The target is an L,D-TPase catalytic domain-containing protein from bacteria.

Target sequence: MTPTPTDTPTPTDTPTPRPAVSFDYTENPADLANEGRWIDVDLSEQKVVAYEGSDPVQTFIVSTGLPAHPTVTGQFRIYVKLRSTPMAGPGYYLPGVPFTMYFYKGYGLHGTYWHNNFGHPMSHGCVNLSIPDSEWLFGFASVGTLVNIHP

Starting design, a 63-residue minibinder: QKYDFSGANLTIEEMKILALEQIEEILEKAKESPGYTEEQVIEIINIALELPEEYKKYKESLQ

This is the structural model for those sequences.
């Protein structure tokens, strides 16, 4: 007798459909000291800090979303890492975007070959890093790494 | 080699949902983006559709 395809685990046995997402963020790194490696994105300073516990281990100057397309705030987890991927958005197509780590929908942190205006908002919601900085961050982070994004 | 899943603890079902959320965002942007070609949209959607199968292959390689 073949079991039916409807033998789905109970809700208590099913993991959540996606990694935990919270639109609440923290501005205090000590709040995330138990996360191991995690990434802080400071929208006001246009700055990314890589943490181990409460200890900053690297800091990068970045470009986040323009006022019309702001980078979302909250706590997210990287769910895919791609060494190279095309990207597209309103009015553009970008082949071969290096060191891309998506954390929410089509938003991610990635390398940037089309501008050098870091320290100023430039994107449609992603976090733009220089290619060397994105390479370092790519090696630092894993799928599941928390990304805390705050004003 | 294209994907790096090291450290991942997601289920294949979770990866499927994340891929669908990514595709939804691509389609929303395409509705608002006069610069997209259909070929470019299809290319990016296909990459998102690869994600669950590539993750499944990775998980199987660990066994």
């Amino acid at each position: 007798m073949t079991p039916t395809p409807t033998d789905t685990p109970t809700p208590t046995d099913t993991p959540t459909p996606r990694p935990a997402v919270s639109f609440d963020y923290t501005e205090n790194p000590a709040d995330l000291a138990n996360e191991g490696r995690w990434i802080d994105v400071d929208l006001s300073e246009q700055k990314v800090v890589a943490y181990e516990g409460s200890d900053p281990v690297q800091t990068f100057i970045v470009s986040t979303g323009l006022p019309a397309h702001p980078t979302v705030t909250g706590q997210f987890r990287i769910y895919v890492k791609l060494r190279s991927t095309p990207m597209a958005g309103p009015g553009y197509y970008l082949p071969g975007v290096p060191f891309t780590m998506y954390f929410y929908k089509g938003y991610g942190l990635h390398g940037t070959y089309w501008h050098n205006n870091f320290g100023h908002p430039m994107s449609h919601g992603c976090v733009n890093l220089s290619i060397p900085d994105s390479e370092w961050l790519f090696g630092f982070a894993s799928v599941g790494t928390l990304v805390n994004i705050h004003p | 080699q294209k994907y790096d899943f090291s450290g991942a603890n997601l289920t294949i079902e979770e990866m499927k949902i994340l891929a669908l959320e990514q595709i939804e965002e691509i389609l929303e942007k395409a509705k608002e983006s006069p610069g997209y070609t259909e070929e470019q949209v299809i290319e990016i959607i296909n990459i998102a559709l690869e994600l669950p199968e590539e993750y499944k292959k990775y998980k199987e390689s660990l066994q």

All structures and effects on binding described here come from computation rather than experiment.

The first mutant carries T11I+Q40H. The binder's Thr11, in a loop, has no steady contact with the target, while Gln40, in helix 2, lies against the target's Tyr93. Compared with the starting design, which serves as the baseline, the pair is computed to be negative for binding. The mutant cannot be placed on the target with confidence, and either change could be responsible.

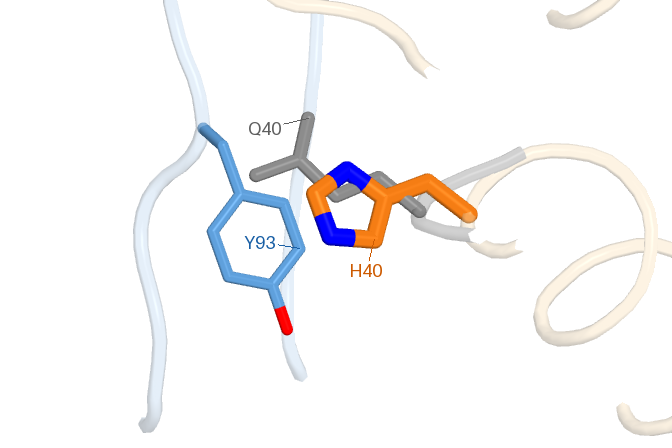
Q40H beside the target's Tyr93, with the mutant laid onto the baseline pose; in close-ups the old side chain is gray, the new one orange and the target's residues blue. In every panel, a dashed line is a polar contact in that particular model; only those that persist from model to model count as bonds in the text.

L18V shortens a leucine in helix 1 that rests on the target's Pro19 and Tyr79. Predicted binding deteriorates, and no reliable pose emerges. Valine has less reach than leucine and is less suited to a helix, so it may support this hydrophobic contact poorly.

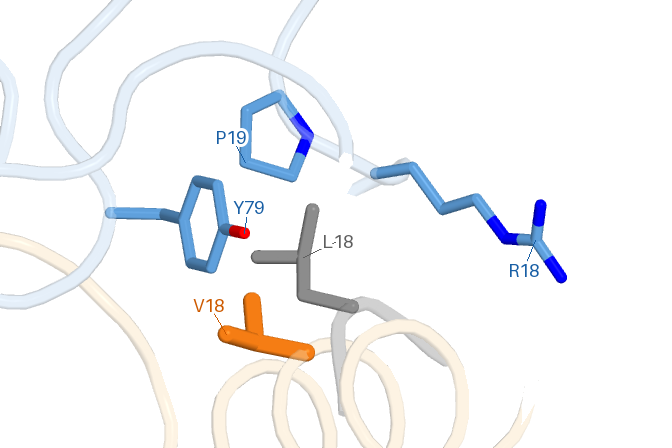
L18V with the target's Arg18, Pro19 and Tyr79.

E25F replaces a glutamate in helix 1 that lies against the target's Lys105 and Tyr107 and hydrogen-bonds to the latter. The computed verdict is favorable, and the mutant becomes the baseline. Phe25 gives up the hydrogen bond but covers Gly106 as well as Lys105 and Tyr107, while the binder's Lys2 loses contact with the target's Leu82. A broad ring probably suits the surface formed by the lysine's hydrocarbon stem, the glycine and the tyrosine better than a carboxylate does.

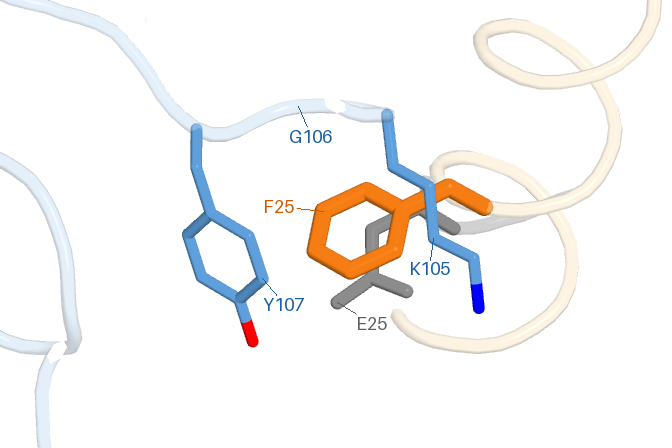
E25F with the target's Lys105, Gly106 and Tyr107.

In D4S+I17V, the binder's Asp4, in the N-terminal loop, starts with salt bridges to the target's Lys81 and Arg83, a backbone hydrogen bond to Lys81, and packing against Lys81 and Phe138. Ile17, in helix 1, touches the target's Arg18. The prediction is for poorer binding. Ser4 keeps the backbone bond and the packing but cannot form salt bridges, and Val17 has no steady partner. Either loss could account for the decline.

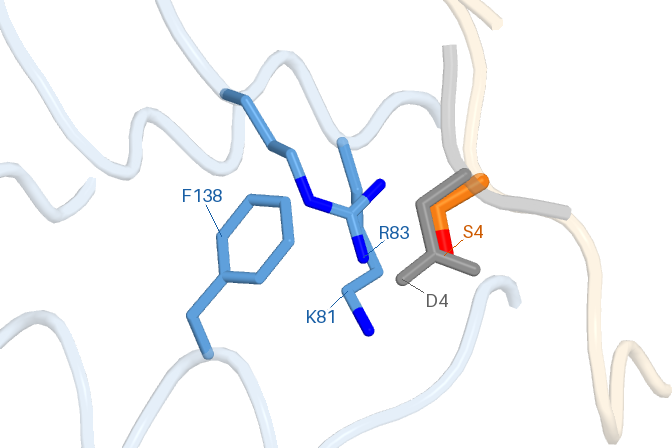
D4S with the target's Lys81, Arg83 and Phe138.

Q40L+L51K alters helix 2, where Gln40 meets the target's Tyr93 and Leu51 meets its Val80. This binder is expected to engage the target far less tightly than the baseline does, and its position is uncertain. A charged lysine is a plausible misfit against valine, although Q40L may also contribute.

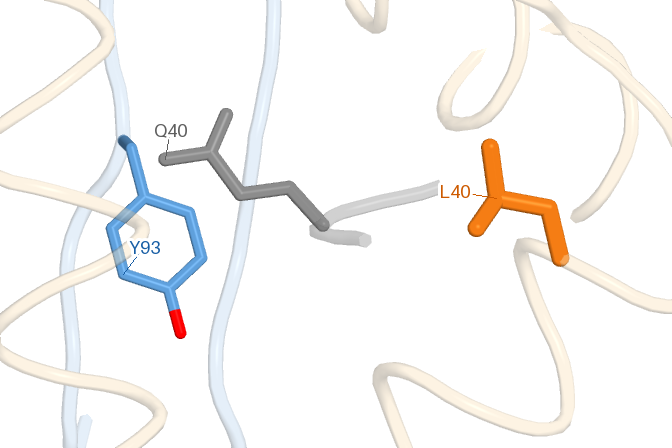
Q40L beside the target's Tyr93, with the mutant laid onto the baseline pose.

M15Q+E43A involves both helices. The binder's Met15 touches the target's Tyr79, and Glu43 rests on the target's Pro86 while hydrogen-bonding to Tyr93. The calculation suggests that the pair greatly weakens binding, and it yields no dependable pose. Glutamine is more polar than methionine, and alanine has no side-chain hydrogen bond to offer, but their effects cannot be separated.

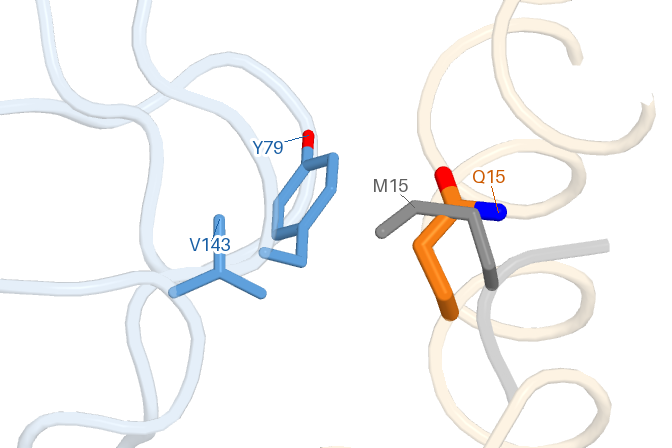
M15Q with the target's Tyr79 and Val143.

L51H changes only the helix 2 leucine that sits against the target's Val80. The computed effect is strongly negative for binding, with no well-defined placement. Here the loss belongs to position 51, and it suggests that a polar ring is a poor substitute for an aliphatic side chain at this hydrophobic spot.

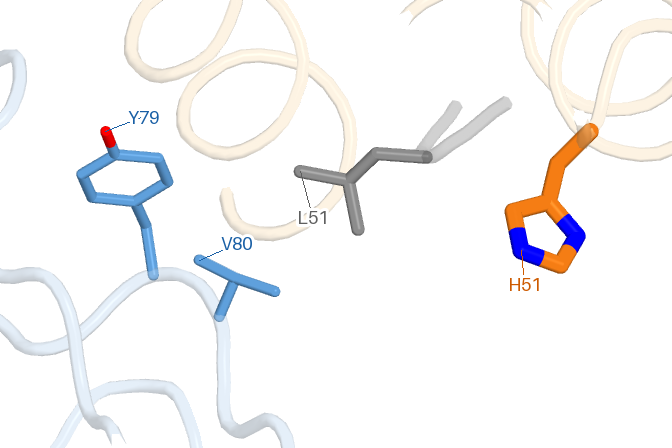
L51H near the target's Tyr79 and Val80, with the mutant laid onto the baseline pose.

D4N+L51F removes the charge that pairs the binder's Asp4 with the target's Lys81 and Arg83, and puts an aromatic ring in place of the leucine contacting Val80. Modelled binding deteriorates sharply, and the pose is unresolved. Lost salt bridges, an ill-fitting ring or both could be the cause.

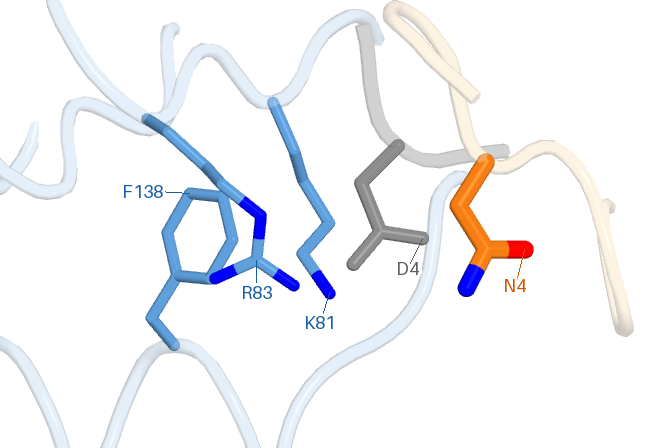
D4N with the target's Lys81, Arg83 and Phe138.

K29M replaces a lysine in helix 1 that has no lasting contact with the target. The predicted verdict is highly favorable, and the change joins E25F in the baseline. Met29 has no steady partner either, so its own contacts do not explain the gain. Elsewhere, the binder's Lys2 returns to the target's Leu82, and Ser6 forms a backbone hydrogen bond with the target's Val143. The effect may be indirect, perhaps through a steadier helix.

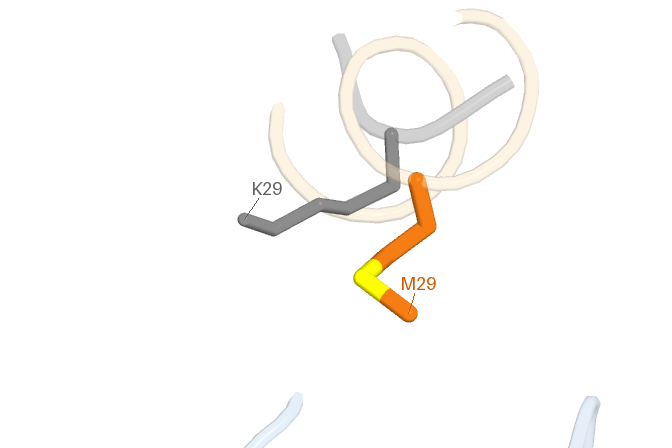
K29M, with no target residue close enough to be drawn.

E43R+L51G reverses the charge of the binder residue that meets the target's Pro86 and Tyr93, and removes the side chain now touching Tyr79 and Val80. The computed call is much worse, and no trustworthy pose is found. Glycine offers no side-chain packing and can loosen a helix, though the arginine may be harmful too.

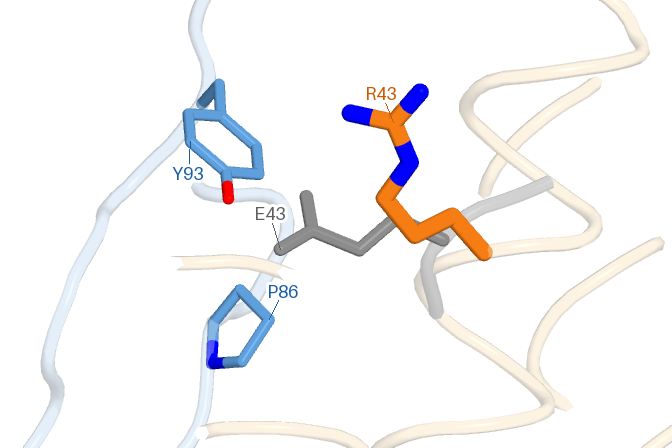
E43R near the target's Pro86 and Tyr93, with the mutant laid onto the baseline pose.

L18V is next made in the baseline containing Phe25 and Met29, where Leu18 still rests on the target's Pro19 and Tyr79. The mutant is predicted to bind less tightly. This time it has a defined pose, and Val18 keeps both partners. The binder's Leu10 and Glu14 gain contacts with the target's Val143 and Arg18, respectively, but the bond from Ser6 to Val143 disappears. Reaching the same partners with a shorter side chain may require an unfavorable adjustment nearby.

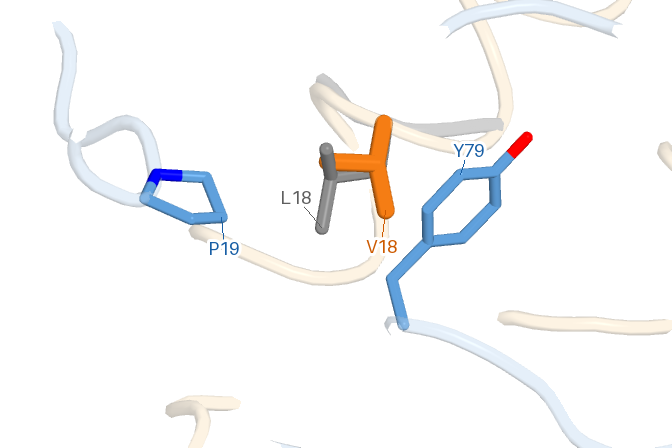
L18V with the target's Pro19 and Tyr79.

E43D keeps the charge but removes a methylene from the glutamate that lies on the target's Pro86 and hydrogen-bonds to Tyr93. The model indicates that this greatly weakens binding. Asp43 only grazes Tyr93, losing the hydrogen bond and the proline contact, and the binder's Glu14 parts from the target's Pro19. Charge alone seems insufficient here: the carboxylate probably needs glutamate's length to reach the tyrosine.

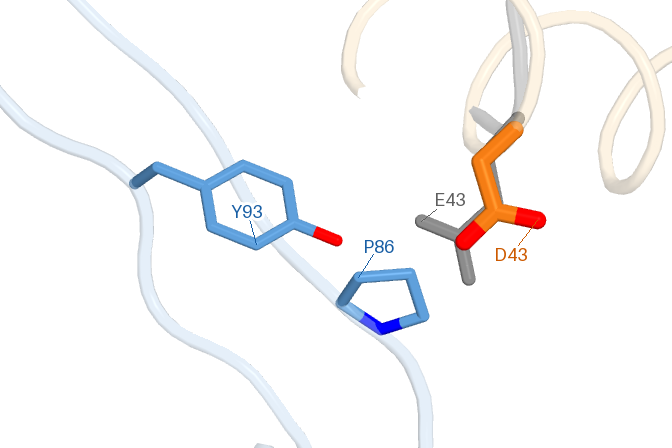
E43D with the target's Pro86 and Tyr93.

In K2H+E13Q, the original Lys2 lies against the target's Leu82 and shares a backbone hydrogen bond with Arg83, while Glu13, in helix 1, touches the target's Pro17. The pair is computed to be negative for binding. His2 keeps the backbone bond but leans on Arg83 instead of Leu82, and Gln13 moves to the target's Thr16. The bond between the binder's Ser6 and Val143 is also lost. Lysine's flexible stem may suit Leu82 better, but neither change is isolated.

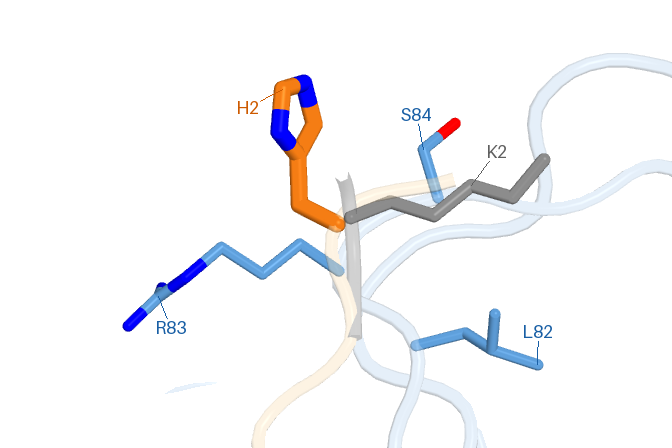
K2H with the target's Leu82, Arg83 and Ser84.

S6T+F25L alters the serine whose backbone bonds to the target's Val143 and the phenylalanine covering its Lys105, Gly106 and Tyr107. Predicted binding falls steeply. Thr6 merely brushes Ser142 and Val143, and Leu25 keeps Lys105 and Gly106 but misses Tyr107. The binder's Lys2 and Ile44 also lose the target's Leu82 and Met87, respectively. Branching in the loop and the loss of the ring are both plausible causes.

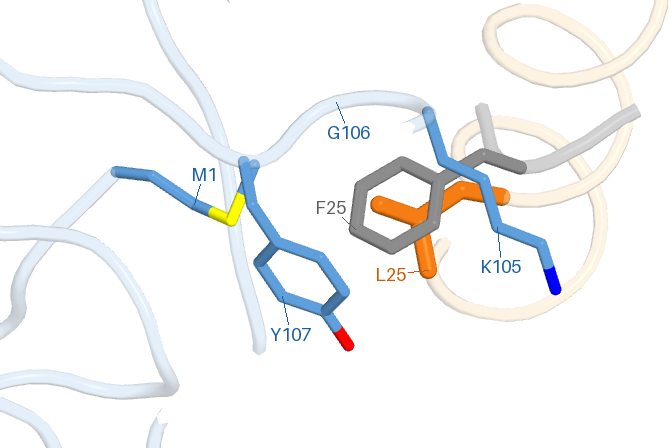
F25L with the target's Met1, Lys105, Gly106 and Tyr107.

F25L+I44M pairs the same replacement of the ring over Lys105, Gly106 and Tyr107 with a change to Ile44, which sits in helix 2 against the target's Pro86, Met87 and Tyr93. The modelled verdict is strongly unfavorable. The binder shifts, bringing Leu25 against the target's Val21, Tyr104 and Lys105 and leaving Met44 only faintly in contact with Lys105 and Gly106. The N-terminal loop gains hydrogen bonds to the target's Ser142 but loses those from Lys2 to Arg83 and Ser6 to Val143. One or both original side chains probably help hold the binder in register.

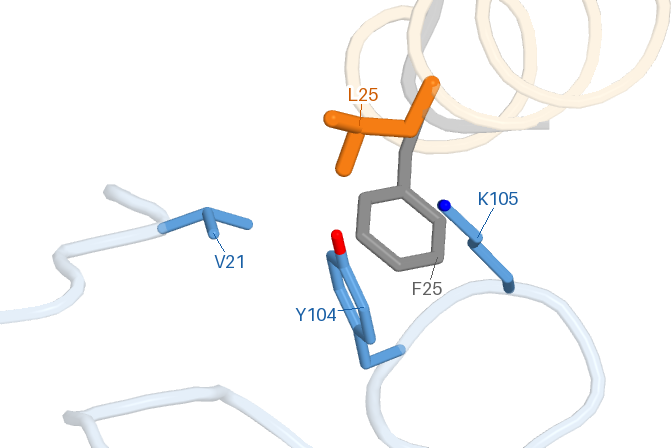
F25L with the target's Val21, Tyr104 and Lys105, with the baseline binder laid onto the new pose.

L10I moves the branch point of a loop leucine that touches the target's Pro19. The predicted call is worse. Ile10 finds no steady partner, and the binder's Ser6 again loses its bond to Val143. Since the two side chains are similarly hydrophobic, shape is the likely reason.

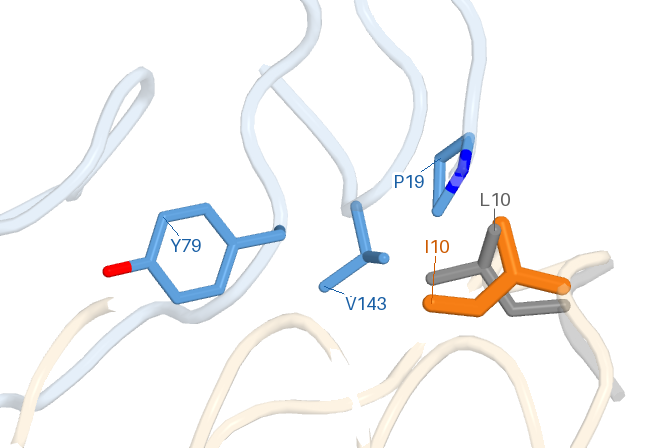
L10I with the target's Pro19, Tyr79 and Val143.

Q22R+I47V changes both helices. Gln22 hydrogen-bonds to the target's Tyr79 and lies against Tyr102 and Lys105, while Ile47 rests on the target's Pro86. This binder is predicted to engage the target more tightly, and both changes enter the baseline. Arg22 loses the Tyr79 bond but extends its packing to Gly106, and Val47 keeps Pro86. The binder's Glu14 leaves the target's Pro19, while Tyr36 recovers backbone-directed hydrogen bonds to the target's Ala88 and Gly89 and packing on Gly89. Arginine's reach may help, as may a smaller residue that lets helix 2 settle, but neither can be credited alone.

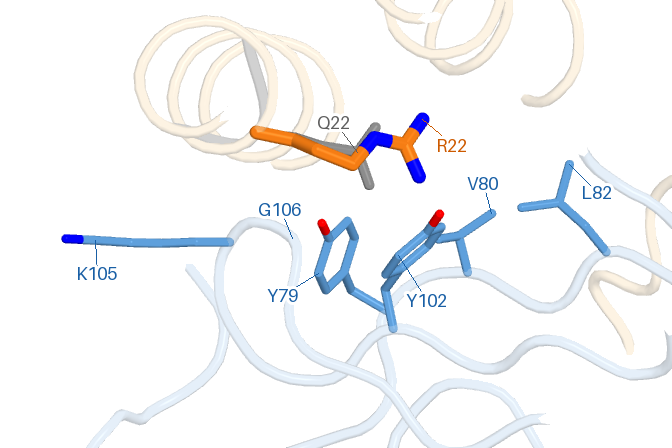
Q22R with the target's Tyr79, Val80, Leu82, Tyr102, Lys105 and Gly106.

F5Y+R22E adds a hydroxyl to a loop phenylalanine that just brushes the target's Val143, and reverses the charge of the arginine lying on Tyr102, Lys105 and Gly106. The calculation suggests that the pair weakens binding considerably. The pose shifts, with Tyr5 resting on Val143 and Glu22 abandoning the arginine's partners to hydrogen-bond and pack with Tyr79. The binder's Ser6 and Asn9 form new hydrogen bonds, but Gln1 and Lys2 lose theirs to the target's Arg83. The new contacts apparently cannot compensate for the displacement, whichever change drives it.

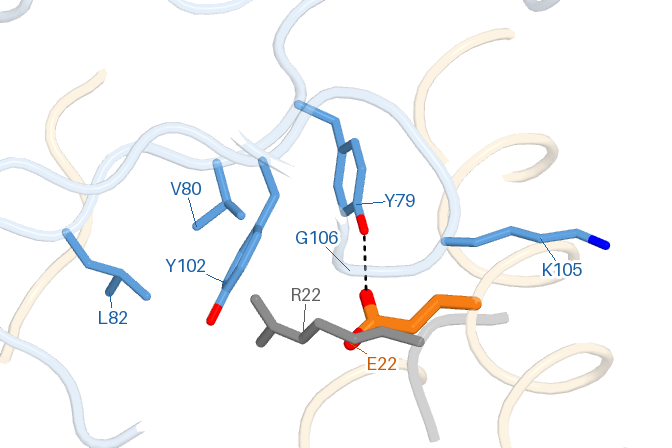
R22E with the target's Tyr79, Val80, Leu82, Tyr102, Lys105 and Gly106.

The best design overall carries Q22R+E25F+K29M+I47V. It is predicted to bind far better than the starting design, with a confidently modelled interface in which Met29 now touches the target's Pro90.

Final sequence: QKYDFSGANLTIEEMKILALERIEFILEMAKESPGYTEEQVIEIINVALELPEEYKKYKESLQ

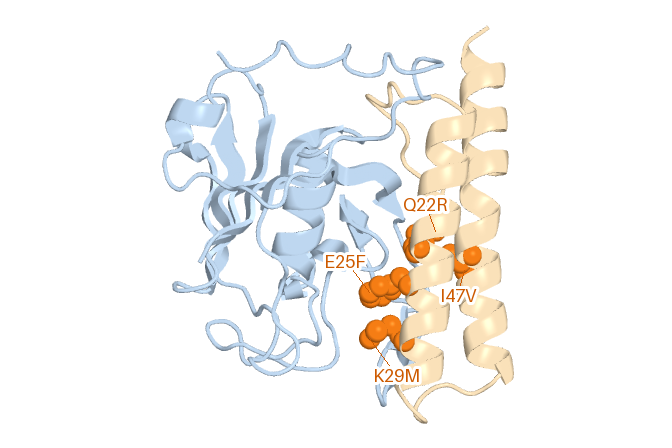
The final complex, with the target pale blue, the binder pale orange and the side chains that differ from the start as orange spheres.

The predictions favor a binder whose N-terminal loop runs along the target's residues 81 to 83, held by backbone hydrogen bonds, with an acidic residue at position 4 facing Lys81 and Arg83. They also favor keeping leucine at position 10 against Pro19, and the backbone bond from Ser6 to Val143.

In helix 1, they favor leucine at position 18 against the target's Pro19 and Tyr79, an aromatic ring at 25 over Lys105 to Tyr107, and methionine over lysine at 29. Arginine at 22 and valine at 47 are supported only as a pair. The binder's Glu21, Ser33 and Tyr36 add polar contacts, though none was varied. In helix 2, the preference is for a full-length glutamate at 43 reaching the target's Tyr93, hydrophobic packing from 44 and 47 around Pro86, and leucine at 51 against Tyr79 and Val80.

The clearest things to avoid are shortening the side chain at 18 or 43, isoleucine at 10 and a polar ring at 51. Paired changes also caution against neutralizing position 4 or removing the ring at 25. Against this target, even a chemically conservative change can cost predicted binding when it alters a side chain's reach or shape.